The surface covered by this nanobody had two parts: a stretch of strand carrying hydrophobic side chains, a histidine and lysines, and a largely acidic helical face beside it. The target was the mycofactocin biosynthesis chaperone MftB from Pedobacter. Structures and outcomes alike came from a predictive model, and none was confirmed by experiment.

Target sequence: MSLYPIAVVYEDVTYHFQVSEYPHYDELRCKFNVYYCGELVATFTPGKDHILHLCKKYGNVKDQLLDLVAEQIEKLYRYGFFLQ

Starting nanobody: EVQLVESGGGLVQPGGSLRLSCAASGVTSGSYVLGWFRQAPGKGREFVATHVRRFSSPRTNYADSVKGRFTISRDNAGNSVYLQMNSLRAEDTAVYYCLFRDLTRYIDDDGYDYWGQGTQVTVSS

Modelled complex:
């Protein structure tokens, strides 16, 4: 499973995440796994409007950081970077 | 509790325009989707246009079939969202639903999705 690096800036600090996609997602699975420091911190799935919906959150990563990561995934997904 | 009240639907000739309104109340989340889906007879609900607010700047999204013809806008003071529909076509005929989604909740939570009751738009030649 390929990990795509995503960096976000929050309060002048850069945070580095990694994202993997589940290529054959459906109602029982969420498409995107988000990792921070090697640990799964959230899962998301896209809607028809390409907006990510939070499936599950793990650990204590700030919601603002996850929101910024979700936005970056949405941009890449909208441009066809991830499997539709 | 979020409540959504739609208005502005009606009958219009092809090439005409309509403006839909959705008054939202009870919105307390800072991260959300507010917008419009539609359902034509015999079809599932289809994404039309959304206003998305996340921690970063807000964004708008449009279905390819309506880009350049429809414009979503928002009244920040009133928590209302509007859909300006121009150059209407027969295929735009549908019930239009206002949607609110709380992006801070899990997708399967009871308080995730709120839908209006819908407003009929009919484009007839």
């Amino acid at each position: 499973m390929s990990l795509y690096p995503i960096a976000v800036v929050y309060e002048d600090v850069t945070y580095h995440f990694q994202v993997s996609e589940y290529p054959h997602y459906d109602e029982l699975r969420c498409k995107f796994n988000v990792y921070y420091c090697g640990e799964l911190v959230a899962t998301f799935t896209p809607g028809k409007d390409h907006i990510l919906h939070l499936c599950k959150k793990y650990g204590n990563v700030k919601d603002q950081l996850l929101d910024l990561v979700a936005e970056q995934i949405e941009k890449l997904y909208r441009y066809g970077f991830f499997l539709q | 509790e979020v409540q959504l009240v739609e208005s502005g639907g009606g009958l219009v000739q092809p090439g005409g325009s309509l403006r839909l309104s959705c008054a939202a109340s009870g919105v307390t989340s800072g991260s959300y989707v507010l917008g419009w889906f539609r359902q034509a007879p015999g079809k599932g609900r289809e994404f039309v246009a959304t206003h998305v607010r996340r921690f970063s700047s807000p964004r708008t999204n449009y279905a390819d079939s309506v880009k350049g013809r429809f414009t979503i806008s928002r009244d920040n003071a009133g928590n209302s969202v509007y859909l300006q529909m121009n150059s209407l076509r027969a295929e735009d005929t549908a019930v239009y639903y206002c949607l609110f989604r709380d992006l801070t909740r899990y997708i399967d939570d009871d308080g995730y999705d709120y839908w209006g009751q819908g407003t009929q738009v009919t484009v007839s030649s």

Residues are numbered sequentially along each chain, without an antibody scheme. At the start, CDR3 lay along the target's strand from Ile51 to Lys57, CDR2 faced helical Asp67, Glu71 and Glu74, and the framework met loop residues Lys48 and Asp49. Mutations always refer to the binder, and each variant was built on and compared with the best design so far, called the reference.

With lysine in place of Arg54 in CDR2 and glutamate in place of Tyr112 in CDR3, the modelled interface deteriorated sharply. Arg54 had formed salt bridges with the target's Asp67 and Glu74 and a hydrogen bond to its Leu52 backbone, while Tyr112 had rested against and hydrogen-bonded to the target's His53. Lysine keeps the charge but cannot spread hydrogen bonds as widely as arginine. The variant could not be placed reliably, so neither mutation could be singled out.

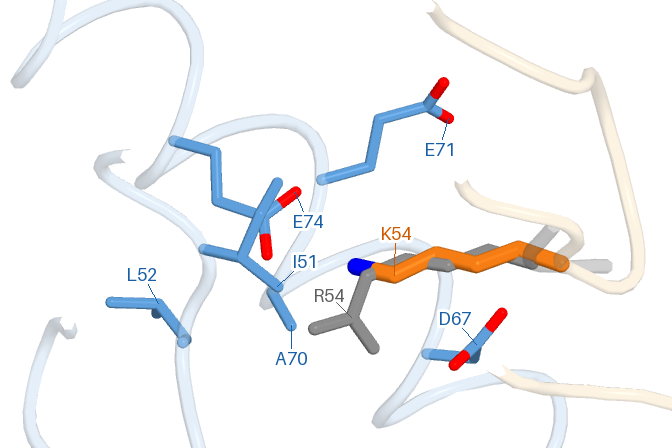
Lysine in place of Arg54, overlaid on the reference pose, with the old side chain gray, the new one orange and target residues including Leu52, Asp67 and Glu74 blue. Dashes in these pictures mark polar contacts in a single prediction; the description keeps to bonds found in a majority of the models.

Threonine in place of Tyr106 in CDR3 was predicted to stabilize the complex, and this variant became the reference. Tyrosine had covered the target's Leu54 through Lys57 and hydrogen-bonded to the Lys57 backbone. Threonine kept only the contacts with Leu54, Cys55 and Lys56, and the binder's Arg101 also left the target's His53. These losses did not explain the gain, though a smaller, β-branched residue may have sat more easily along the strand.

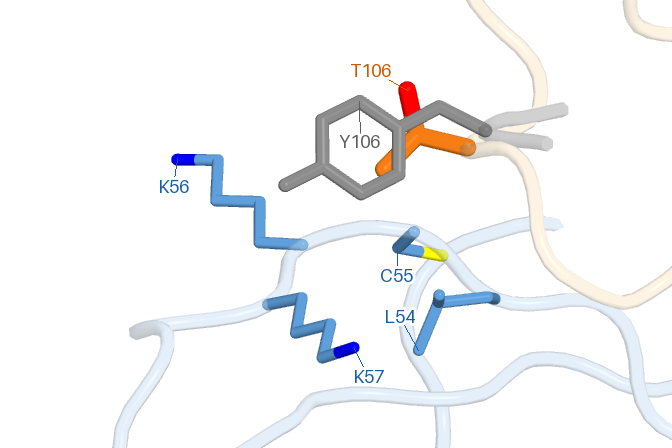
Threonine in place of Tyr106, beside target Leu54 to Lys57.

Tyrosine in place of Phe55 in CDR2, with glutamate in place of Thr106 and proline in place of Asp110 in CDR3, left predicted affinity about the same. Tyr55 met the target's Gln64 and Asp67 as phenylalanine had, and position 110 stayed clear of the target. Glu106 added a salt bridge to the target's Lys56 and a hydrogen bond to its Lys57 backbone, but the combination brought no net benefit and was not kept.

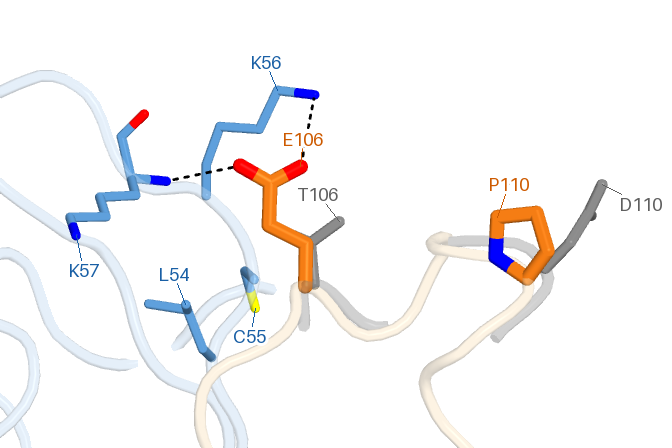
Glutamate in place of Thr106 and proline in place of Asp110, with target Leu54 to Lys57.

Leucine in place of Phe55, together with serine in place of Arg105 in CDR3, was predicted to destabilize the complex severely. Phe55 had lain against the target's Gln64 and Asp67, with its backbone hydrogen-bonded to Asp67, whereas Arg105 had only grazed the target's Leu54. Losing a flat ring against the helix was a plausible cause, but no dependable structure emerged to confirm it.

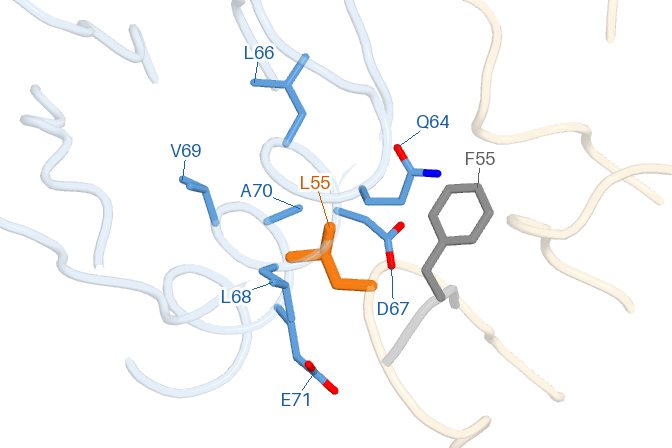
Leucine in place of Phe55, overlaid on the reference pose near target Gln64, Asp67 and Leu68.

Predicted affinity decreased steeply with lysine in place of Val33 in CDR1, tyrosine in place of Ser57 in CDR2 and phenylalanine in place of Ile107 in CDR3. Val33 had sat at the fringe of the target's Asp49, Ile51 and His53, and Ser57 just within reach of its Glu71. Ile107 had contacted the target's His53 and Cys55 and paired backbone to backbone with Leu54. Every replacement was larger, so crowding was possible, but the binding arrangement was too uncertain to locate the cause.

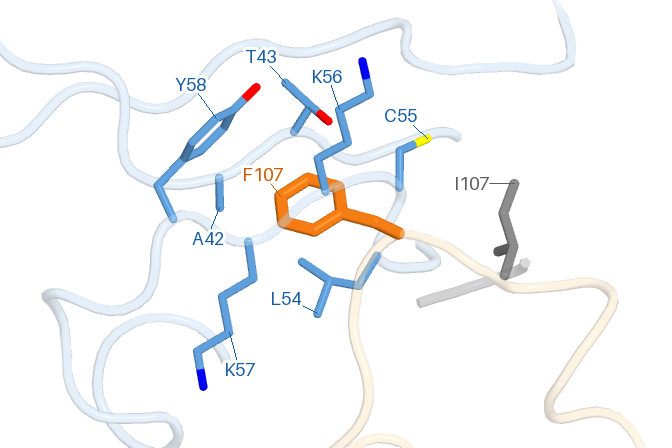
Phenylalanine in place of Ile107, overlaid on the reference pose near target Leu54, Cys55 and Lys56.

The modelled interface held level with serine in place of Thr104 in CDR3, glutamate in place of Thr106 and proline in place of Asp110. Serine, like threonine, only brushed the target's Leu54 and Asp63. Glu106 again bonded to the target's Lys56 and Lys57. Pro110, also present again, might have offset that by restricting the loop, but it was never tested alone. The reference stood.

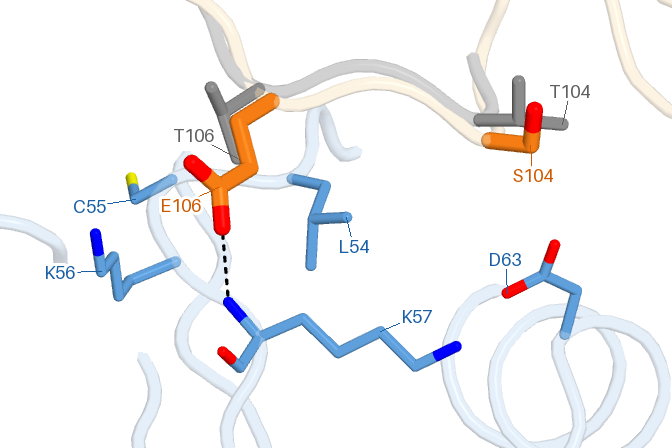
Glutamate in place of Thr106 and serine in place of Thr104, with target Leu54 to Lys57 and Asp63.

Asparagine in place of both Thr104 and Tyr112 made no appreciable difference to predicted affinity. Asn104 reached the target's Asp63 and hydrogen-bonded to Asp67. Asn112 largely gave up tyrosine's hold on the target's His53, but the binder's Arg101 returned to that histidine with a hydrogen bond. Gains and losses may have balanced, suggesting that Tyr112 was replaceable in this setting. Neither mutation was kept.

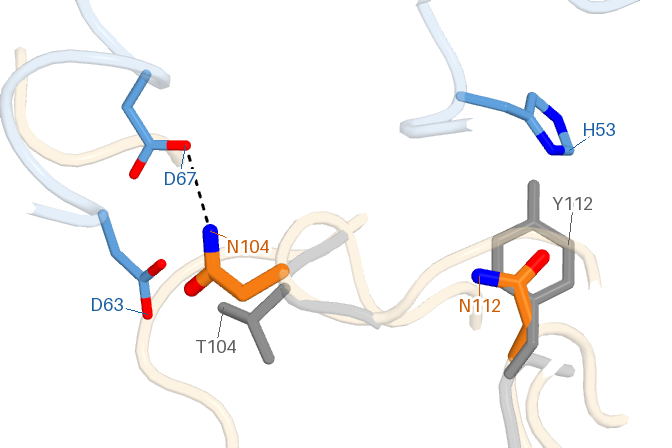
Asparagine in place of Thr104 and Tyr112, with target His53, Asp63 and Asp67.

Threonine in place of Ser57 was predicted to leave the stability of the complex essentially unchanged. Both small hydroxyl side chains made only glancing contact with the target's Glu71, so the added methyl group apparently had little to act on. Serine stayed.

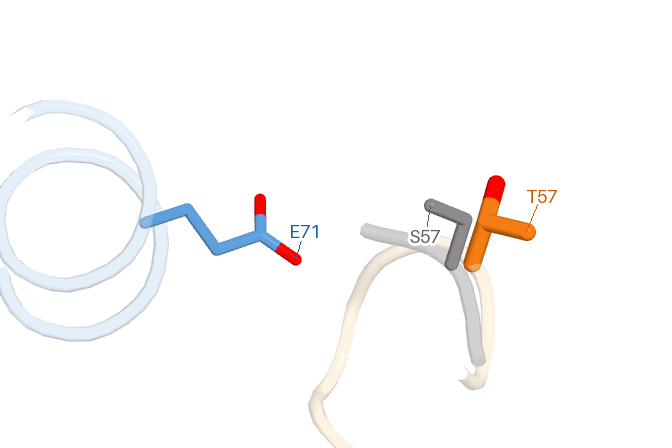
Threonine in place of Ser57, near target Glu71.

With glutamate in place of Thr106, valine in place of Ile107 and glutamate in place of Asp113, all in CDR3, the modelled interface improved, giving a new reference. Glu106 paired with the target's Lys56 and hydrogen-bonded to the Lys57 backbone. Val107 lost the target's Cys55 but kept His53 and the backbone pairing with Leu54, while position 113 made no lasting contact. The binder's Thr50 and Leu103 also gained contact with the target's Asp49 and His53, respectively. Since Glu106 had appeared in neutral variants, the benefit seemed to depend on the combination.

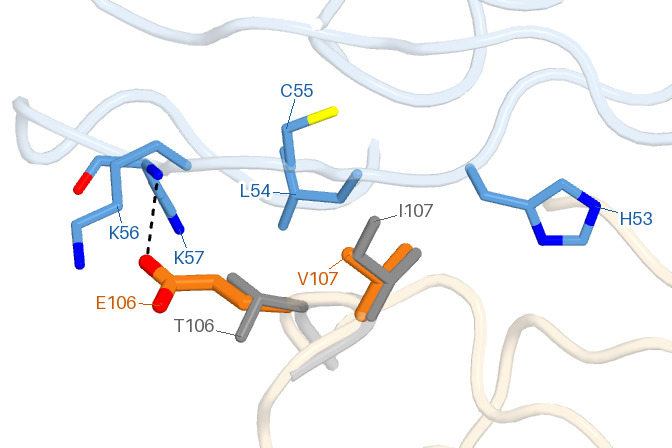
Glutamate in place of Thr106 and valine in place of Ile107, along target His53 to Lys57.

Glutamine in place of Arg54 with tyrosine in place of Phe55 decreased predicted affinity. Neutral Gln54 still touched the target's Asp67 but lost the salt bridges to Asp67 and Glu74 and the hydrogen bond to the Leu52 backbone. Tyr55 stayed against the helix, without its backbone hydrogen bond to Asp67. Tyrosine had been tolerated there earlier, so removing a positive charge from this acidic patch was the likelier cause.

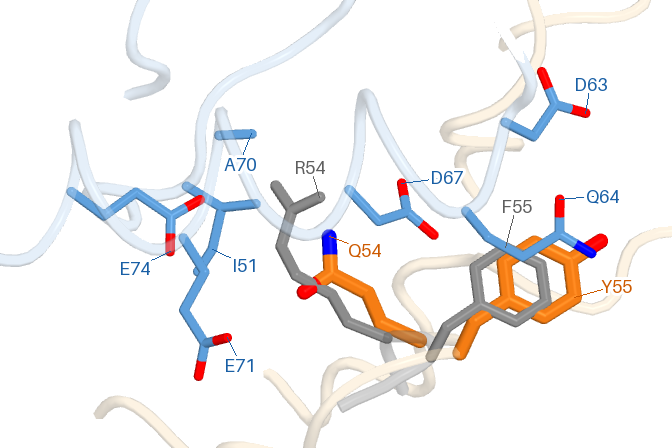
Glutamine in place of Arg54 and tyrosine in place of Phe55, with target residues including Gln64, Asp67 and Glu74.

Valine in place of Glu106 was predicted to destabilize the complex. It preserved contact with the target's Leu54, Cys55 and Lys56, but its hydrocarbon side chain could make neither the salt bridge to Lys56 nor the hydrogen bond to the Lys57 backbone. As a lone mutation, it was the clearest evidence that those polar interactions mattered in this reference.

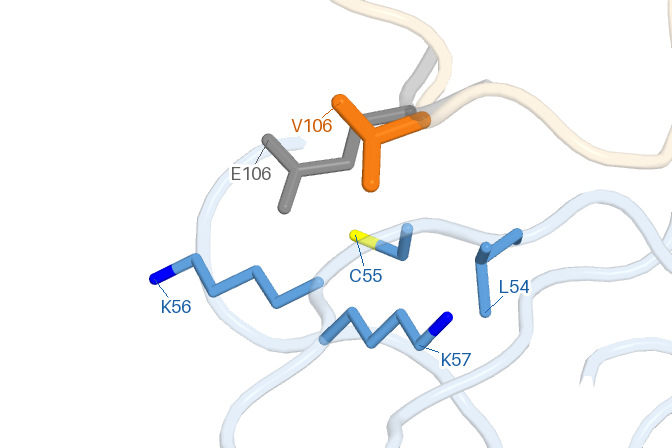
Valine in place of Glu106, beside target Leu54 to Lys57.

The modelled interface deteriorated with alanine in place of Ser56 and proline in place of Ser57 in CDR2, plus glutamine in place of Glu106. Ala56 touched the target's Glu71 but could not hydrogen-bond to it as serine had, and Pro57 remained peripheral. Gln106 kept the bond to the target's Lys57 backbone and lost the salt bridge to Lys56. The result fitted a preference for negative charge at 106, although the CDR2 mutations could have contributed.

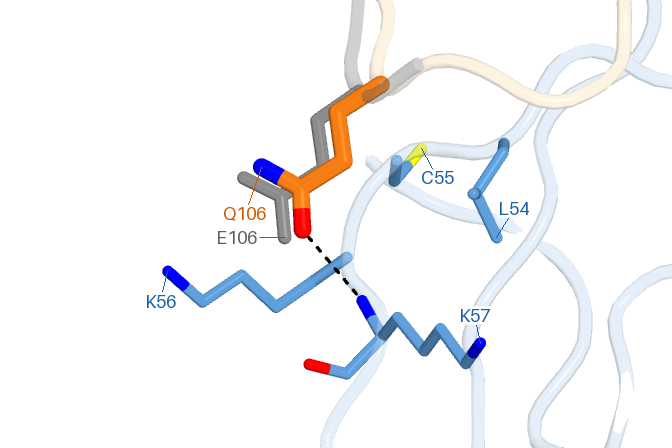
Glutamine in place of Glu106, beside target Leu54 to Lys57.

For serine in place of Arg105 and tyrosine in place of Glu106, predicted affinity decreased. Position 105 only skimmed the target's Leu54 with either side chain. Tyr106 spread over the target's Leu54 through Lys57, but without glutamate's salt bridge or hydrogen bond, so broader coverage seemed a poor substitute for charge pairing. Ser105 was compatible with a defined complex here, which pointed more toward Leu55 in the earlier variant that paired them.

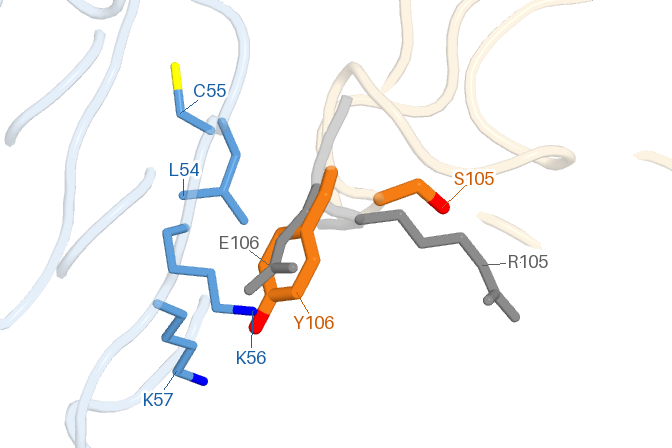
Serine in place of Arg105 and tyrosine in place of Glu106, with target Leu54 to Lys57.

Glutamate in place of Pro58 in CDR2 and isoleucine in place of Thr104 were together predicted to stabilize the complex, and both entered the reference. Position 58 had no persistent target contact before or after, and Ile104 lay against the target's Asp63 as threonine had in the outgoing reference. The hydrogen bond to the target's Glu71 passed from the binder's Ser56 to Ser57. Removing proline may have let CDR2 settle differently, but the contacts did not clearly account for the gain.

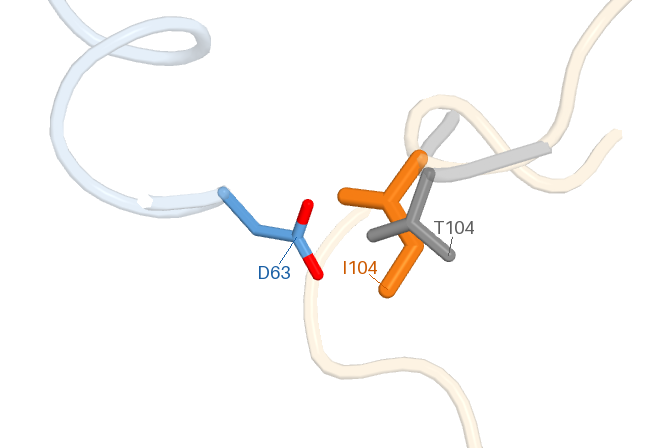
Isoleucine in place of Thr104, beside target Asp63.

Alanine in place of Val52 in CDR2 with tyrosine in place of Phe55 left the modelled interface about as good as before. The smaller Ala52 still reached the target's Ile51. Tyr55 kept the target's Gln64 and Asp67, traded Asp63 for Tyr10 and Leu68, and retained its backbone hydrogen bond. Either aromatic ring appeared to suit this site, and the reference was unchanged.

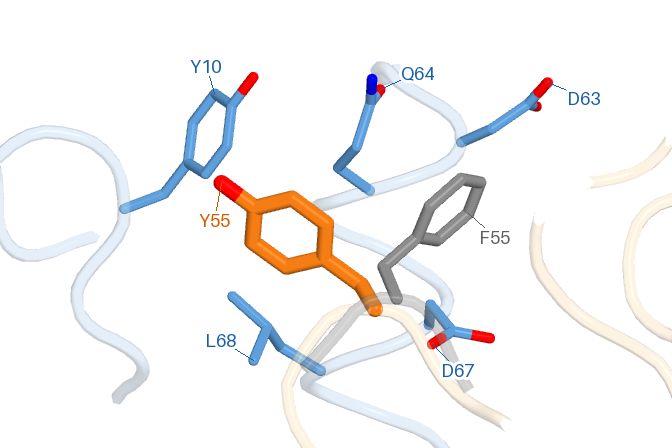
Tyrosine in place of Phe55, among target Tyr10, Asp63, Gln64, Asp67 and Leu68.

Glycine in place of Ser56 and phenylalanine in place of Leu103 in CDR3 were predicted to destabilize the complex. Gly56 lost serine's light contact with the target's Leu68 and Glu71, and the binder's Arg54 also slipped off Glu71. Phe103 met the same target residues as leucine, Ile51 and His53. A looser CDR2 or an oversized ring could have been responsible, and the variant did not distinguish them.

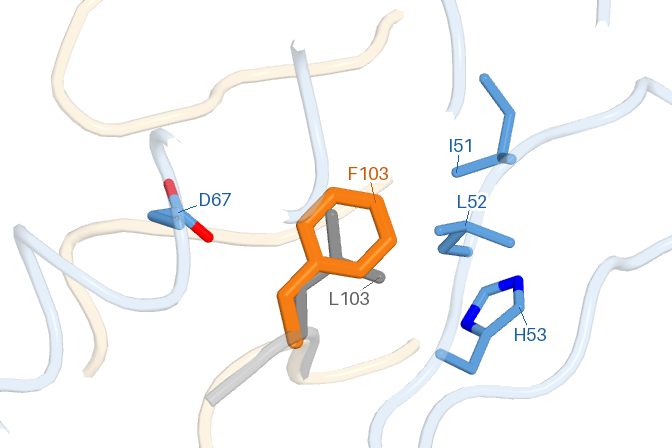
Phenylalanine in place of Leu103, with target Ile51, Leu52, His53 and Asp67.

With tyrosine in place of Ser31 in CDR1, methionine in place of Val52 and leucine in place of Val107, the modelled interface deteriorated. Tyr31 lost serine's hydrogen bond to the target's Asp67 and only grazed the helix, while Met52 still met the target's Ile51. Leu107 kept the backbone pairing with the target's Leu54 but shifted from His53 to Cys55. The larger side chains may have fitted less well, though no single one could be blamed.

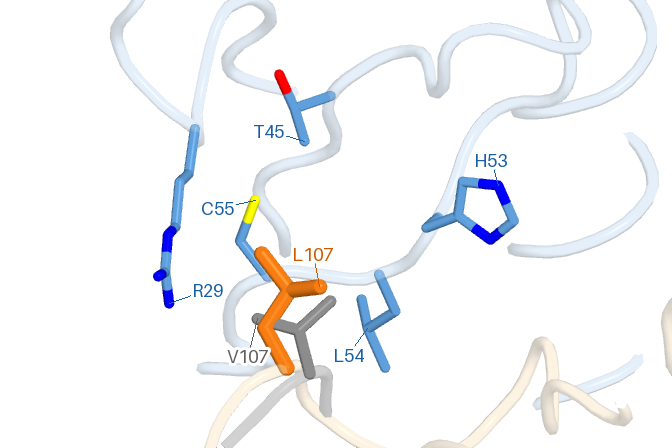
Leucine in place of Val107, with target residues including His53, Leu54 and Cys55.

The best design overall carried Glu58, Ile104, Glu106, Val107 and Glu113. Its interface was modelled with confidence, and its predicted affinity was far higher than that of the starting nanobody.

Final nanobody: EVQLVESGGGLVQPGGSLRLSCAASGVTSGSYVLGWFRQAPGKGREFVATHVRRFSSERTNYADSVKGRFTISRDNAGNSVYLQMNSLRAEDTAVYYCLFRDLIREVDDDGYEYWGQGTQVTVSS

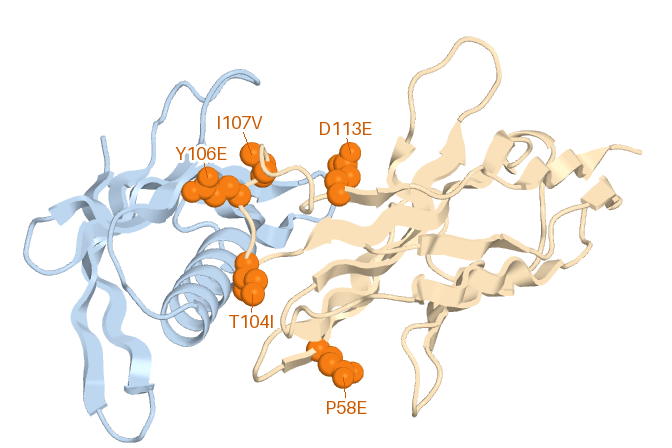
The whole final complex, with the target pale blue, the binder pale orange and side chains that differ from the start as orange spheres.

On the target's helical face, the predictions favored arginine at binder position 54 to bridge Asp67 and Glu74, and an aromatic ring at 55 against Gln64 and Asp67. Small hydroxyl side chains at 31 and at 56 or 57 supplied hydrogen bonds to Asp67 and Glu71. Arg59 also paired with the target's Glu74, but was never varied.

Along the strand, they favored glutamate at 106 opposite the target's Lys56, with valine at 107 pairing its backbone with Leu54. Modest aliphatic side chains at 52 and 103 covered the target's Ile51, and Arg101 and Tyr112 engaged its His53. Glu58 and Ile104 were supported only as a pair. The predictions argued against giving up Arg54, the ring at 55 or the charge at 106, and against adding bulk at 31, 33, 52, 57, 103 or 107. Apart from the charge at 106, those cautions rested on variants with several mutations.